The target is ubiquitin from Sporosarcina, or possibly one domain of it: MYVEVTIDVKKYGAEEFDLRLSDLHTLKKLIDIAWQVRSISEKQREGHWIRVVNKNKAYPGYLTLAECGITTGDRVEVM

The starting nanobody, numbered sequentially along the chain: QVQLVESGGGLVQAGGSLRLSCTASGRTLNNAAWAWFRQAPGKEREFLATVSSSGGRTYYMDSVKGRFTISRDKGKNTVYLQMDSLKPEDTAVYYCTAVDFDYNLEQYWGQGTQVTVSS

All structures and outcomes here were computed with a structural model, so they are plausible predictions that no experiment has checked.

The first mutant changed asparagine 104 to aspartate and leucine 105 to phenylalanine, both in CDR3. The backbone of Asn104 had hydrogen bonded to the target's Lys11, while Leu105 lay against its Arg51 and Met79. Predicted affinity was essentially unchanged, so the starting design stayed. Asp104 only grazed Lys11, and Phe105 kept the leucine's partners while reaching the target's Ala58, suggesting room for a ring there.

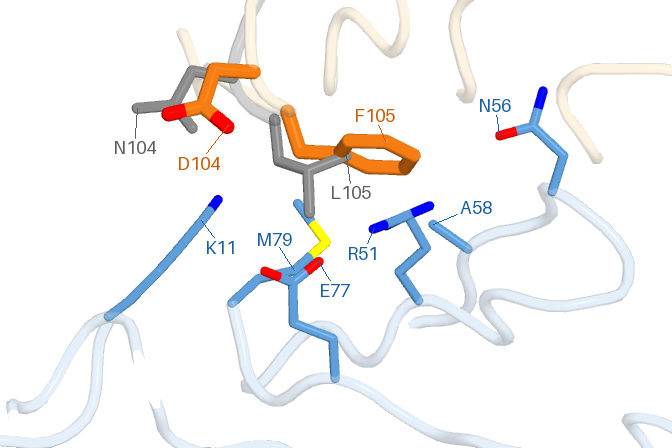
Leucine 105 to phenylalanine and asparagine 104 to aspartate near the target's Lys11, Arg51 and Met79, with old side chains gray, new ones orange and target residues blue. Throughout, dashed lines are the polar contacts of just the one model drawn; a bond that most other predictions lack is treated as absent in the text.

Next came alanine 35 to asparagine in CDR1, with asparagine 104 to glycine. Ala35 had rested on the target's Trp49, and Asn104 had the backbone bond to its Lys11. This mutant ranked lower, and the model could not place it confidently. A larger, polar group may fit poorly against the tryptophan, though glycine could also have loosened CDR3.

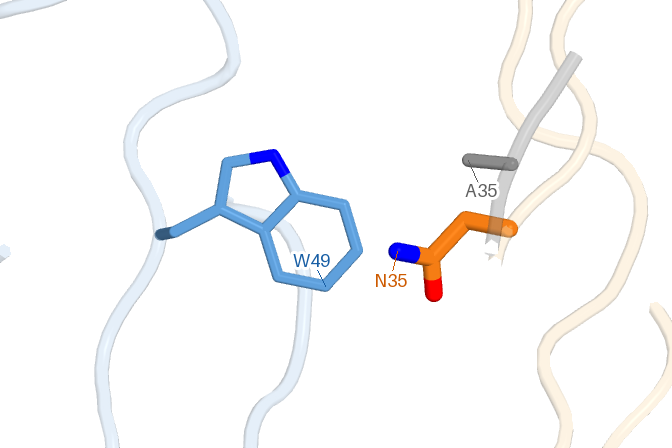
Alanine 35 to asparagine beside the target's Trp49.

Serine 54 to isoleucine in CDR2 was paired with phenylalanine 101 to tryptophan in CDR3. The serine had brushed the target's Lys57, and the phenylalanine covered its Asn56, Lys57 and Ala58. The ranking hardly moved, and neither substitution was kept. Trp101 added contact with the target's Arg51 and a hydrogen bond to its Asn56, while Ile54 remained peripheral. Framework Phe37 lost contact with the target's Gly47, perhaps offsetting those gains.

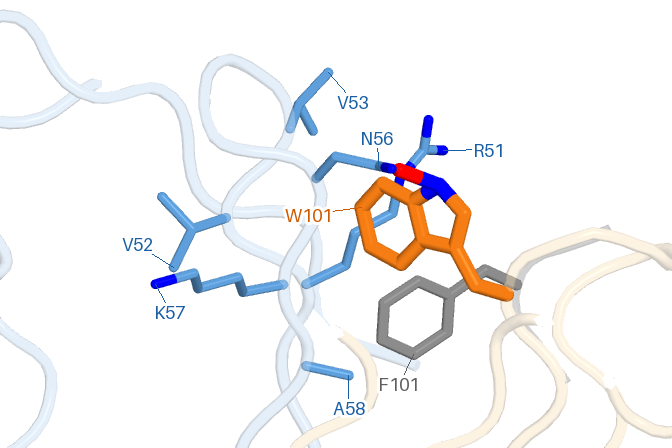
Phenylalanine 101 to tryptophan with the target's Arg51, Asn56, Lys57 and Ala58.

Another mutant combined serine 52 to leucine in CDR2 with phenylalanine 101 to asparagine. Ser52 had no consistent partner, whereas Phe101 lay across the target's strand from Asn56 to Ala58. Predicted affinity was higher, making this the best design so far. Leu52 now met the target's Tyr59, and Asn101 touched its Lys57 and hydrogen bonded to the backbone of its Ala58, although framework Phe47 let go of the target's Leu63. Both nonpolar contact with a ring and an amide paired with a strand's backbone could have helped.

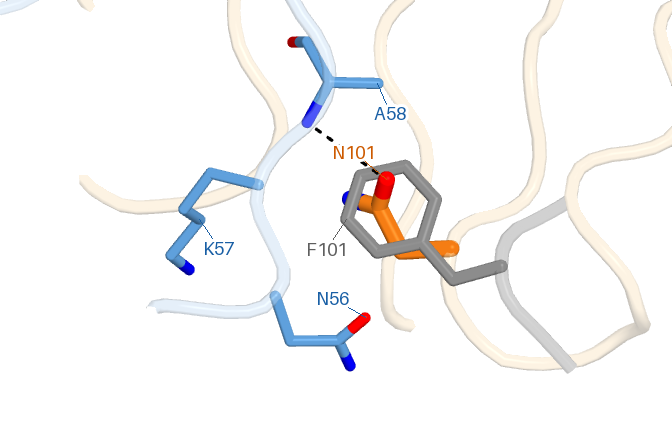
Phenylalanine 101 to asparagine beside the target's Asn56, Lys57 and Ala58.

On that new background, leucine 52 to arginine was tried with leucine 105 to tyrosine. These leucines had touched the target's Tyr59 and its Arg51 and Met79, respectively. The mutant ranked far lower and had no reliable binding pose. Since a similar ring had been tolerated at 105, the long, charged arginine was the likelier cause.

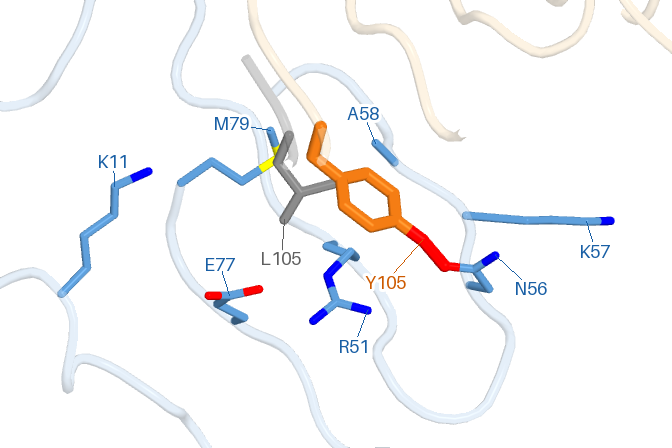
Leucine 105 to tyrosine near the target's Lys11, Arg51 and Met79.

Leucine 52 to lysine came with asparagine 104 to histidine. Leu52 had leaned on the target's Tyr59, while Asn104 by now scarcely reached its Lys11. Predicted affinity fell sharply, with no dependable placement. Like arginine, lysine brought positive charge to a nonpolar contact near the target's Lys57, which may explain the similar result.

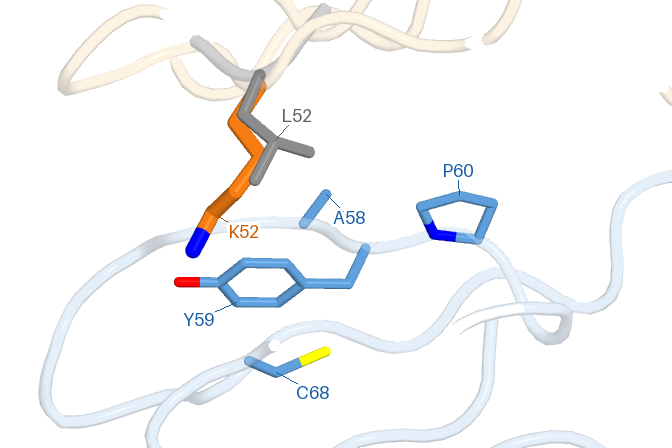
Leucine 52 to lysine, overlaid on the earlier design's pose, near the target's Ala58, Tyr59 and Pro60.

The next substitutions were alanine 33 to tyrosine in CDR1 and serine 54 to asparagine. Ala33 sat against the target's Trp49, and in the best design so far Ser54 hydrogen bonded to its Lys57. The pair ranked much lower, leaving the binding mode uncertain. Tyrosine probably needed more space than the alanine's spot offered, though disturbing the serine's bond may have contributed.

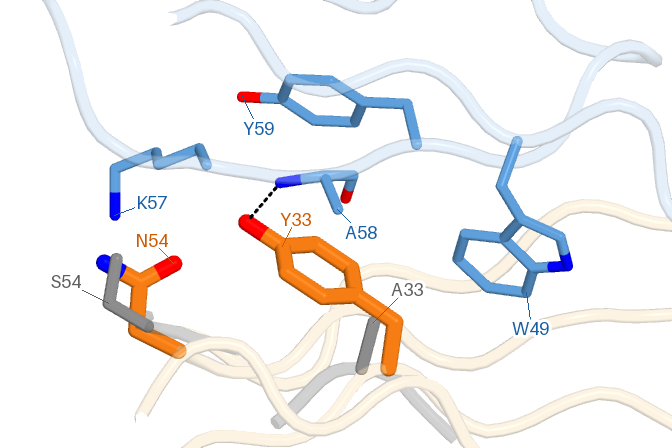
Alanine 33 to tyrosine and serine 54 to asparagine near the target's Trp49 and Lys57.

Two CDR2 substitutions followed, leucine 52 to methionine and tyrosine 59 to glutamine. Leu52 had contacted the target's Tyr59. The binder's own Tyr59 lay on the target's Leu63 and Glu67 and hydrogen bonded to that glutamate's backbone. Predicted affinity was far lower, and no convincing pose emerged. Methionine is greasy but more flexible than leucine, and glutamine lacks a ring, so both contacts may have suffered.

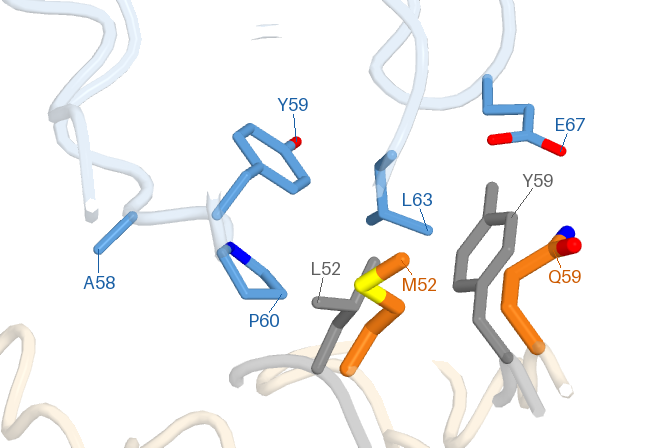
Leucine 52 to methionine and tyrosine 59 to glutamine near the target's Tyr59, Leu63 and Glu67.

Serine 54 to lysine and tyrosine 59 to valine replaced the residues that hydrogen bonded to the target's Lys57 and Glu67, respectively. This mutant ranked below the best design so far. Lys54 hardly touched Lys57, a like charge, and Val59 reached only the target's Leu63. The binder's Gln107 gained contact with the target's Trp49, apparently too little to make up for the lost bonds.

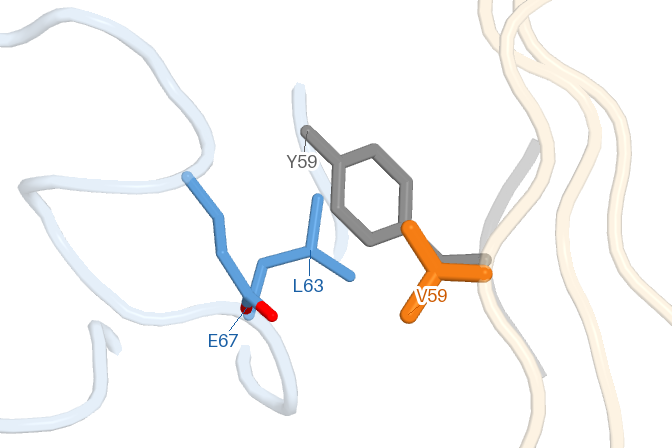
Tyrosine 59 to valine with the target's Leu63 and Glu67.

Tyrosine 59 to isoleucine was then combined with asparagine 101 to tyrosine. The old tyrosine had spanned the target's Leu63 and Glu67, and the asparagine had touched its Lys57 and bonded to its Ala58 backbone. Predicted affinity went down. Tyr101 preserved those interactions and added the target's Asn56, but Ile59, like valine, held only Leu63. Framework Arg45 also stopped packing against the target's Glu46. The repeated loss of Glu67 pointed toward position 59 as the problem.

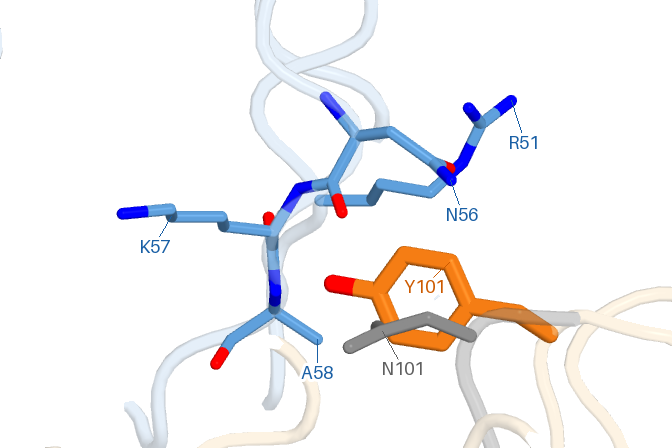
Asparagine 101 to tyrosine with the target's Arg51, Asn56, Lys57 and Ala58.

Within CDR3, valine 99 to leucine accompanied asparagine 101 to glycine. Val99 had nestled among the target's Trp49, Ala58 and Met79, next to where Asn101 bonded to the strand. The ranking dropped steeply, and the model found no trustworthy pose. Leucine may have crowded a snug site, while glycine removed a contacting side chain and made the loop more flexible.

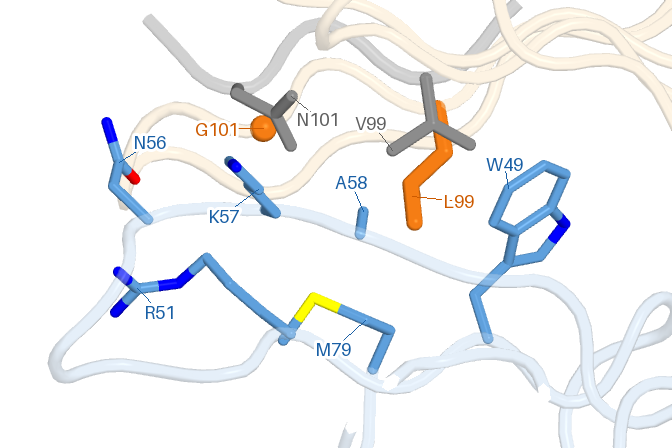
Valine 99 to leucine and asparagine 101 to glycine near the target's Trp49, Lys57, Ala58 and Met79.

The following mutant carried asparagine 31 to aspartate in CDR1 and leucine 52 to glycine. Asn31 had only skimmed the target's Asn56 and Lys57, while Leu52 rested on its Tyr59. It ranked far lower and could not be docked with confidence. Glycine removed the leucine's contact, but the starting serine had managed without it, so added flexibility or the new charge at 31 probably mattered too.

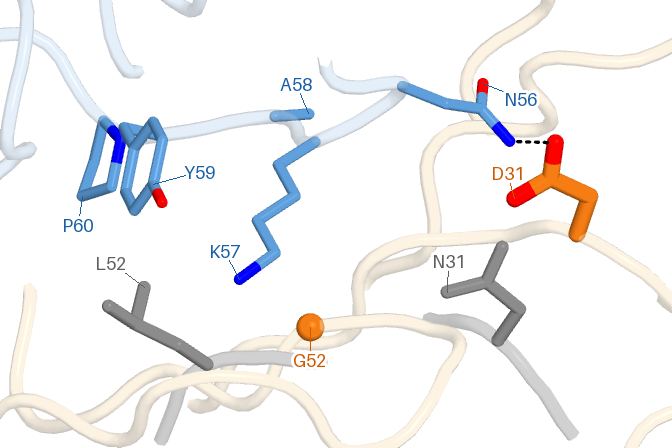
Leucine 52 to glycine and asparagine 31 to aspartate near the target's Asn56, Lys57 and Tyr59.

Serine 53 to alanine in CDR2 was tested with leucine 105 to asparagine. Ser53 had been just within reach of the target's Lys57, and Leu105 lay on its Arg51 and Met79. Predicted affinity was lower. Ala53 had no lasting contact, and Asn105 kept both of the leucine's partners, so the contacts did not clearly explain the decline.

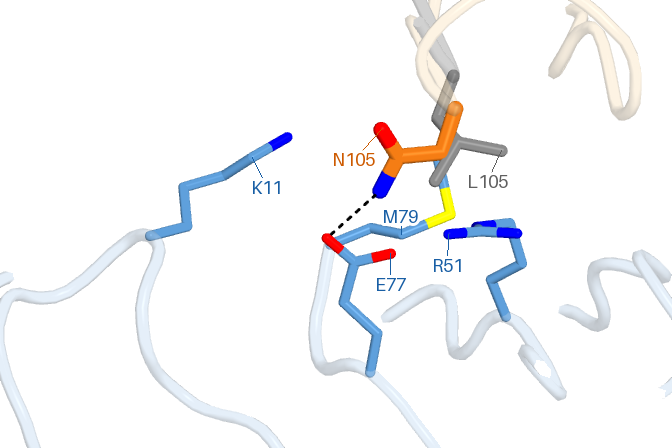
Leucine 105 to asparagine near the target's Arg51 and Met79.

Then came asparagine 31 to histidine and glutamine 107 to asparagine. Asn31 was at the fringe of the target's Asn56 and Lys57, and Gln107, in CDR3, hydrogen bonded to the backbone of its Glu46. The mutant ranked about level with the best design so far and was not carried forward. It bound in a different modelled pose, with His31 making no steady contact and Asn107 lying along the target's Lys57, Ala58 and Tyr59, hydrogen bonded to Lys57 and Ala58. The tie therefore said little about either position in the original pose.

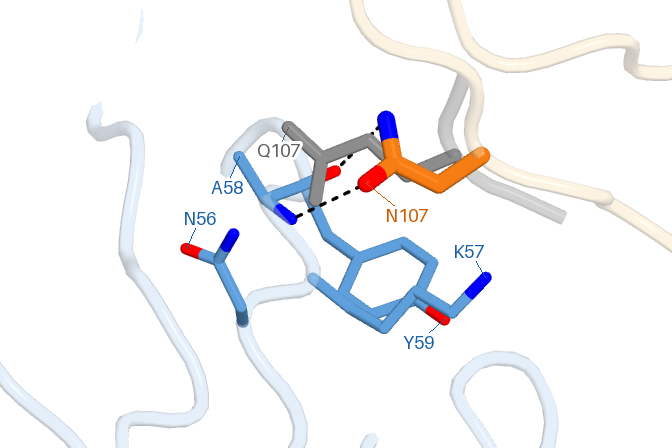
Glutamine 107 to asparagine, with the old binder overlaid on the new pose, beside the target's Lys57, Ala58 and Tyr59.

Leucine 105 to asparagine returned, now with glutamine 107 to glutamate. The leucine had touched the target's Arg51 and Met79, and the glutamine had bonded to its Glu46 backbone. Predicted affinity rose, and this became the best design so far. Asn105 made no consistent contact, but Glu107 settled against the target's Trp49. The binder's Thr97 also began packing on and hydrogen bonding to Trp49, and framework Trp109 reached the target's Gly47. Closer enclosure of Trp49 likely helped. Asn105 had already appeared in a lower-ranked mutant, which pointed to the glutamate without isolating it.

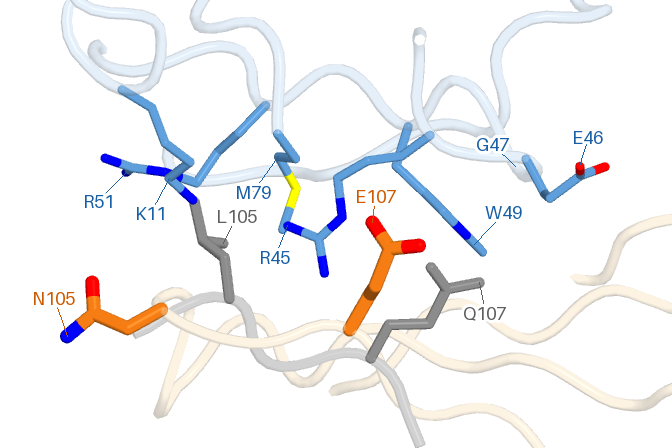
Leucine 105 to asparagine and glutamine 107 to glutamate near the target's Glu46, Trp49, Arg51 and Met79.

From there, alanine 35 to leucine was paired with valine 99 to glycine. Both old residues had touched the target's Trp49, the valine also meeting its Ala58 and Met79. The result ranked much lower, with no pose the model trusted. Adding bulk on one side of the tryptophan and removing it on another probably spoiled the fit.

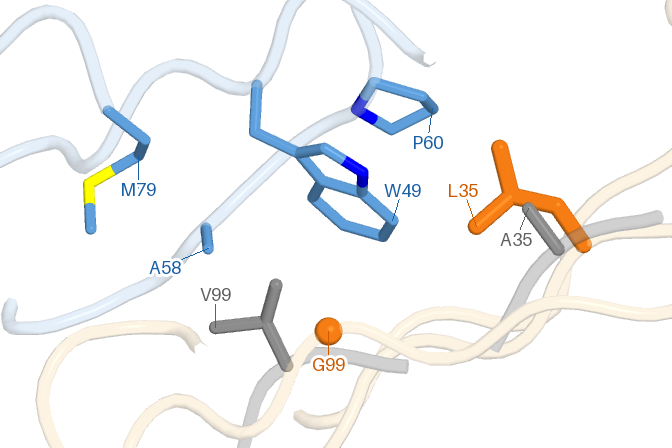
Valine 99 to glycine and alanine 35 to leucine around the target's Trp49, Ala58 and Met79.

Serine 53 to histidine went in with tyrosine 59 to serine. Ser53 had only glancing contact with the target's Lys57, whereas the tyrosine engaged its Leu63 and Glu67. Predicted affinity was far lower, and the placement was unreliable. Serine has a hydroxyl but is presumably too short to put it where tyrosine did. The histidine's share remained unknown.

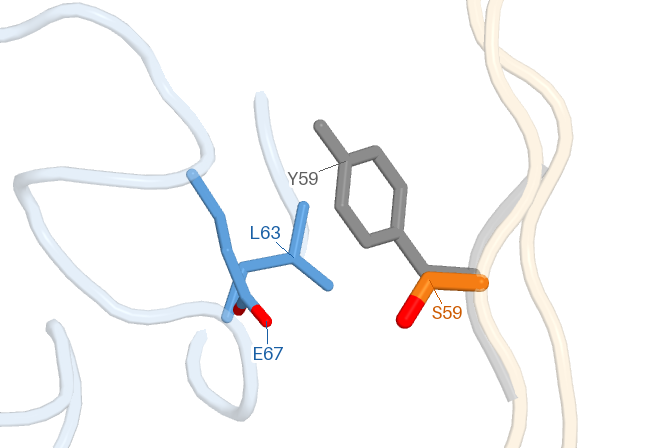
Tyrosine 59 to serine, overlaid on the earlier design's pose, near the target's Leu63 and Glu67.

Tyrosine 59 to phenylalanine and valine 99 to isoleucine removed a hydroxyl and added a methyl group. The tyrosine had touched the target's Leu63 and bonded to its Glu67, and the valine had touched its Trp49, Ala58 and Met79. The mutant ranked far lower. Both new residues kept the same neighbors, and Asn105 picked up Met79, but Phe59 could not form the hydrogen bond. Thr97 also lost its bond to Trp49, and Trp109 left the target's Gly47. The missing hydroxyl, a shift caused by the bulkier isoleucine, or both could account for this.

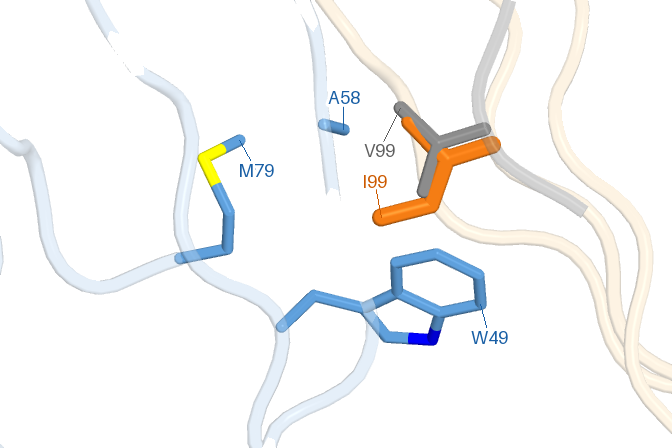
Valine 99 to isoleucine among the target's Trp49, Ala58 and Met79.

Asparagine 101 to leucine was combined with asparagine 105 to proline. Asn101 had touched the target's Lys57 and hydrogen bonded to its Asn56 and Ala58, while Asn105 had no regular partner. Predicted affinity was much higher, and both substitutions were kept. Leu101 spread over the target's Arg51, Asn56, Lys57 and Ala58, retaining the bond from its own backbone to Asn56, and Pro105 touched Arg51. The binder's Ala33 gained the target's Ala58, and the backbone of framework Asp62 bonded to its Tyr62, though Val99 lost its Met79 contact. Leucine may have covered the nonpolar stems of arginine and lysine while proline stiffened the loop, but their effects were not separated.

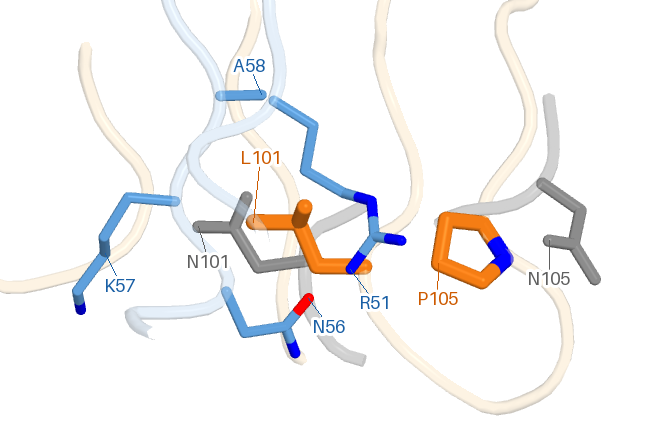
Asparagine 101 to leucine and asparagine 105 to proline with the target's Arg51, Asn56, Lys57 and Ala58.

That mutant was the best overall and ranked far above the start, with a confidently predicted interface. It carried serine 52 to leucine, phenylalanine 101 to leucine, leucine 105 to proline and glutamine 107 to glutamate.

Its sequence: QVQLVESGGGLVQAGGSLRLSCTASGRTLNNAAWAWFRQAPGKEREFLATVLSSGGRTYYMDSVKGRFTISRDKGKNTVYLQMDSLKPEDTAVYYCTAVDLDYNPEEYWGQGTQVTVSS

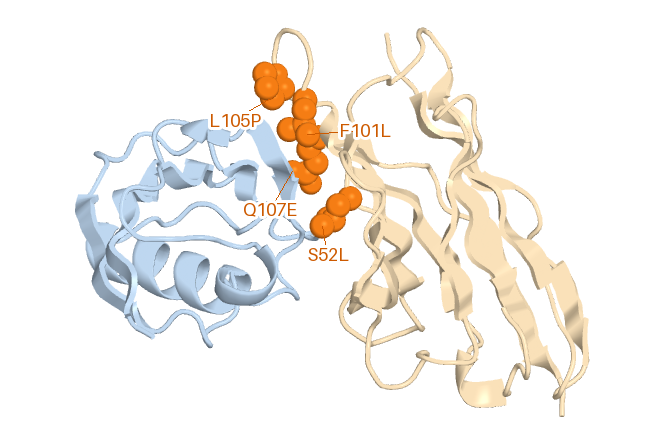
The final complex, with the target pale blue, the binder pale orange and side chains that differ from the start as orange spheres.

Although every substitution was tested in a pair, the predictions favored a consistent pattern. The target's Trp49 was best surrounded by compact binder residues (Ala33, Ala35, Thr97 and Val99), along with Glu107, which in the final design also formed a salt bridge to the target's Arg45. Along the target's strands, they favored leucine at 52 against Tyr59, serine at 54 bonding to Lys57, leucine at 101 across Arg51 and Asn56 to Ala58, and proline at 105 beside Arg51, though 101 and 105 tolerated other side chains. At binder position 59 they favored tyrosine, whose ring and hydroxyl together engaged the target's Leu63 and Glu67. Framework Phe37, Arg45, Phe47 and Trp109, never varied, covered the target's loops at Glu46, Gly47, Pro60 and Tyr62. The predictions argued against extra bulk at 33, 35 or 99, positive charge at 52, glycine at the interface, and any of the tested replacements for the binder's Tyr59.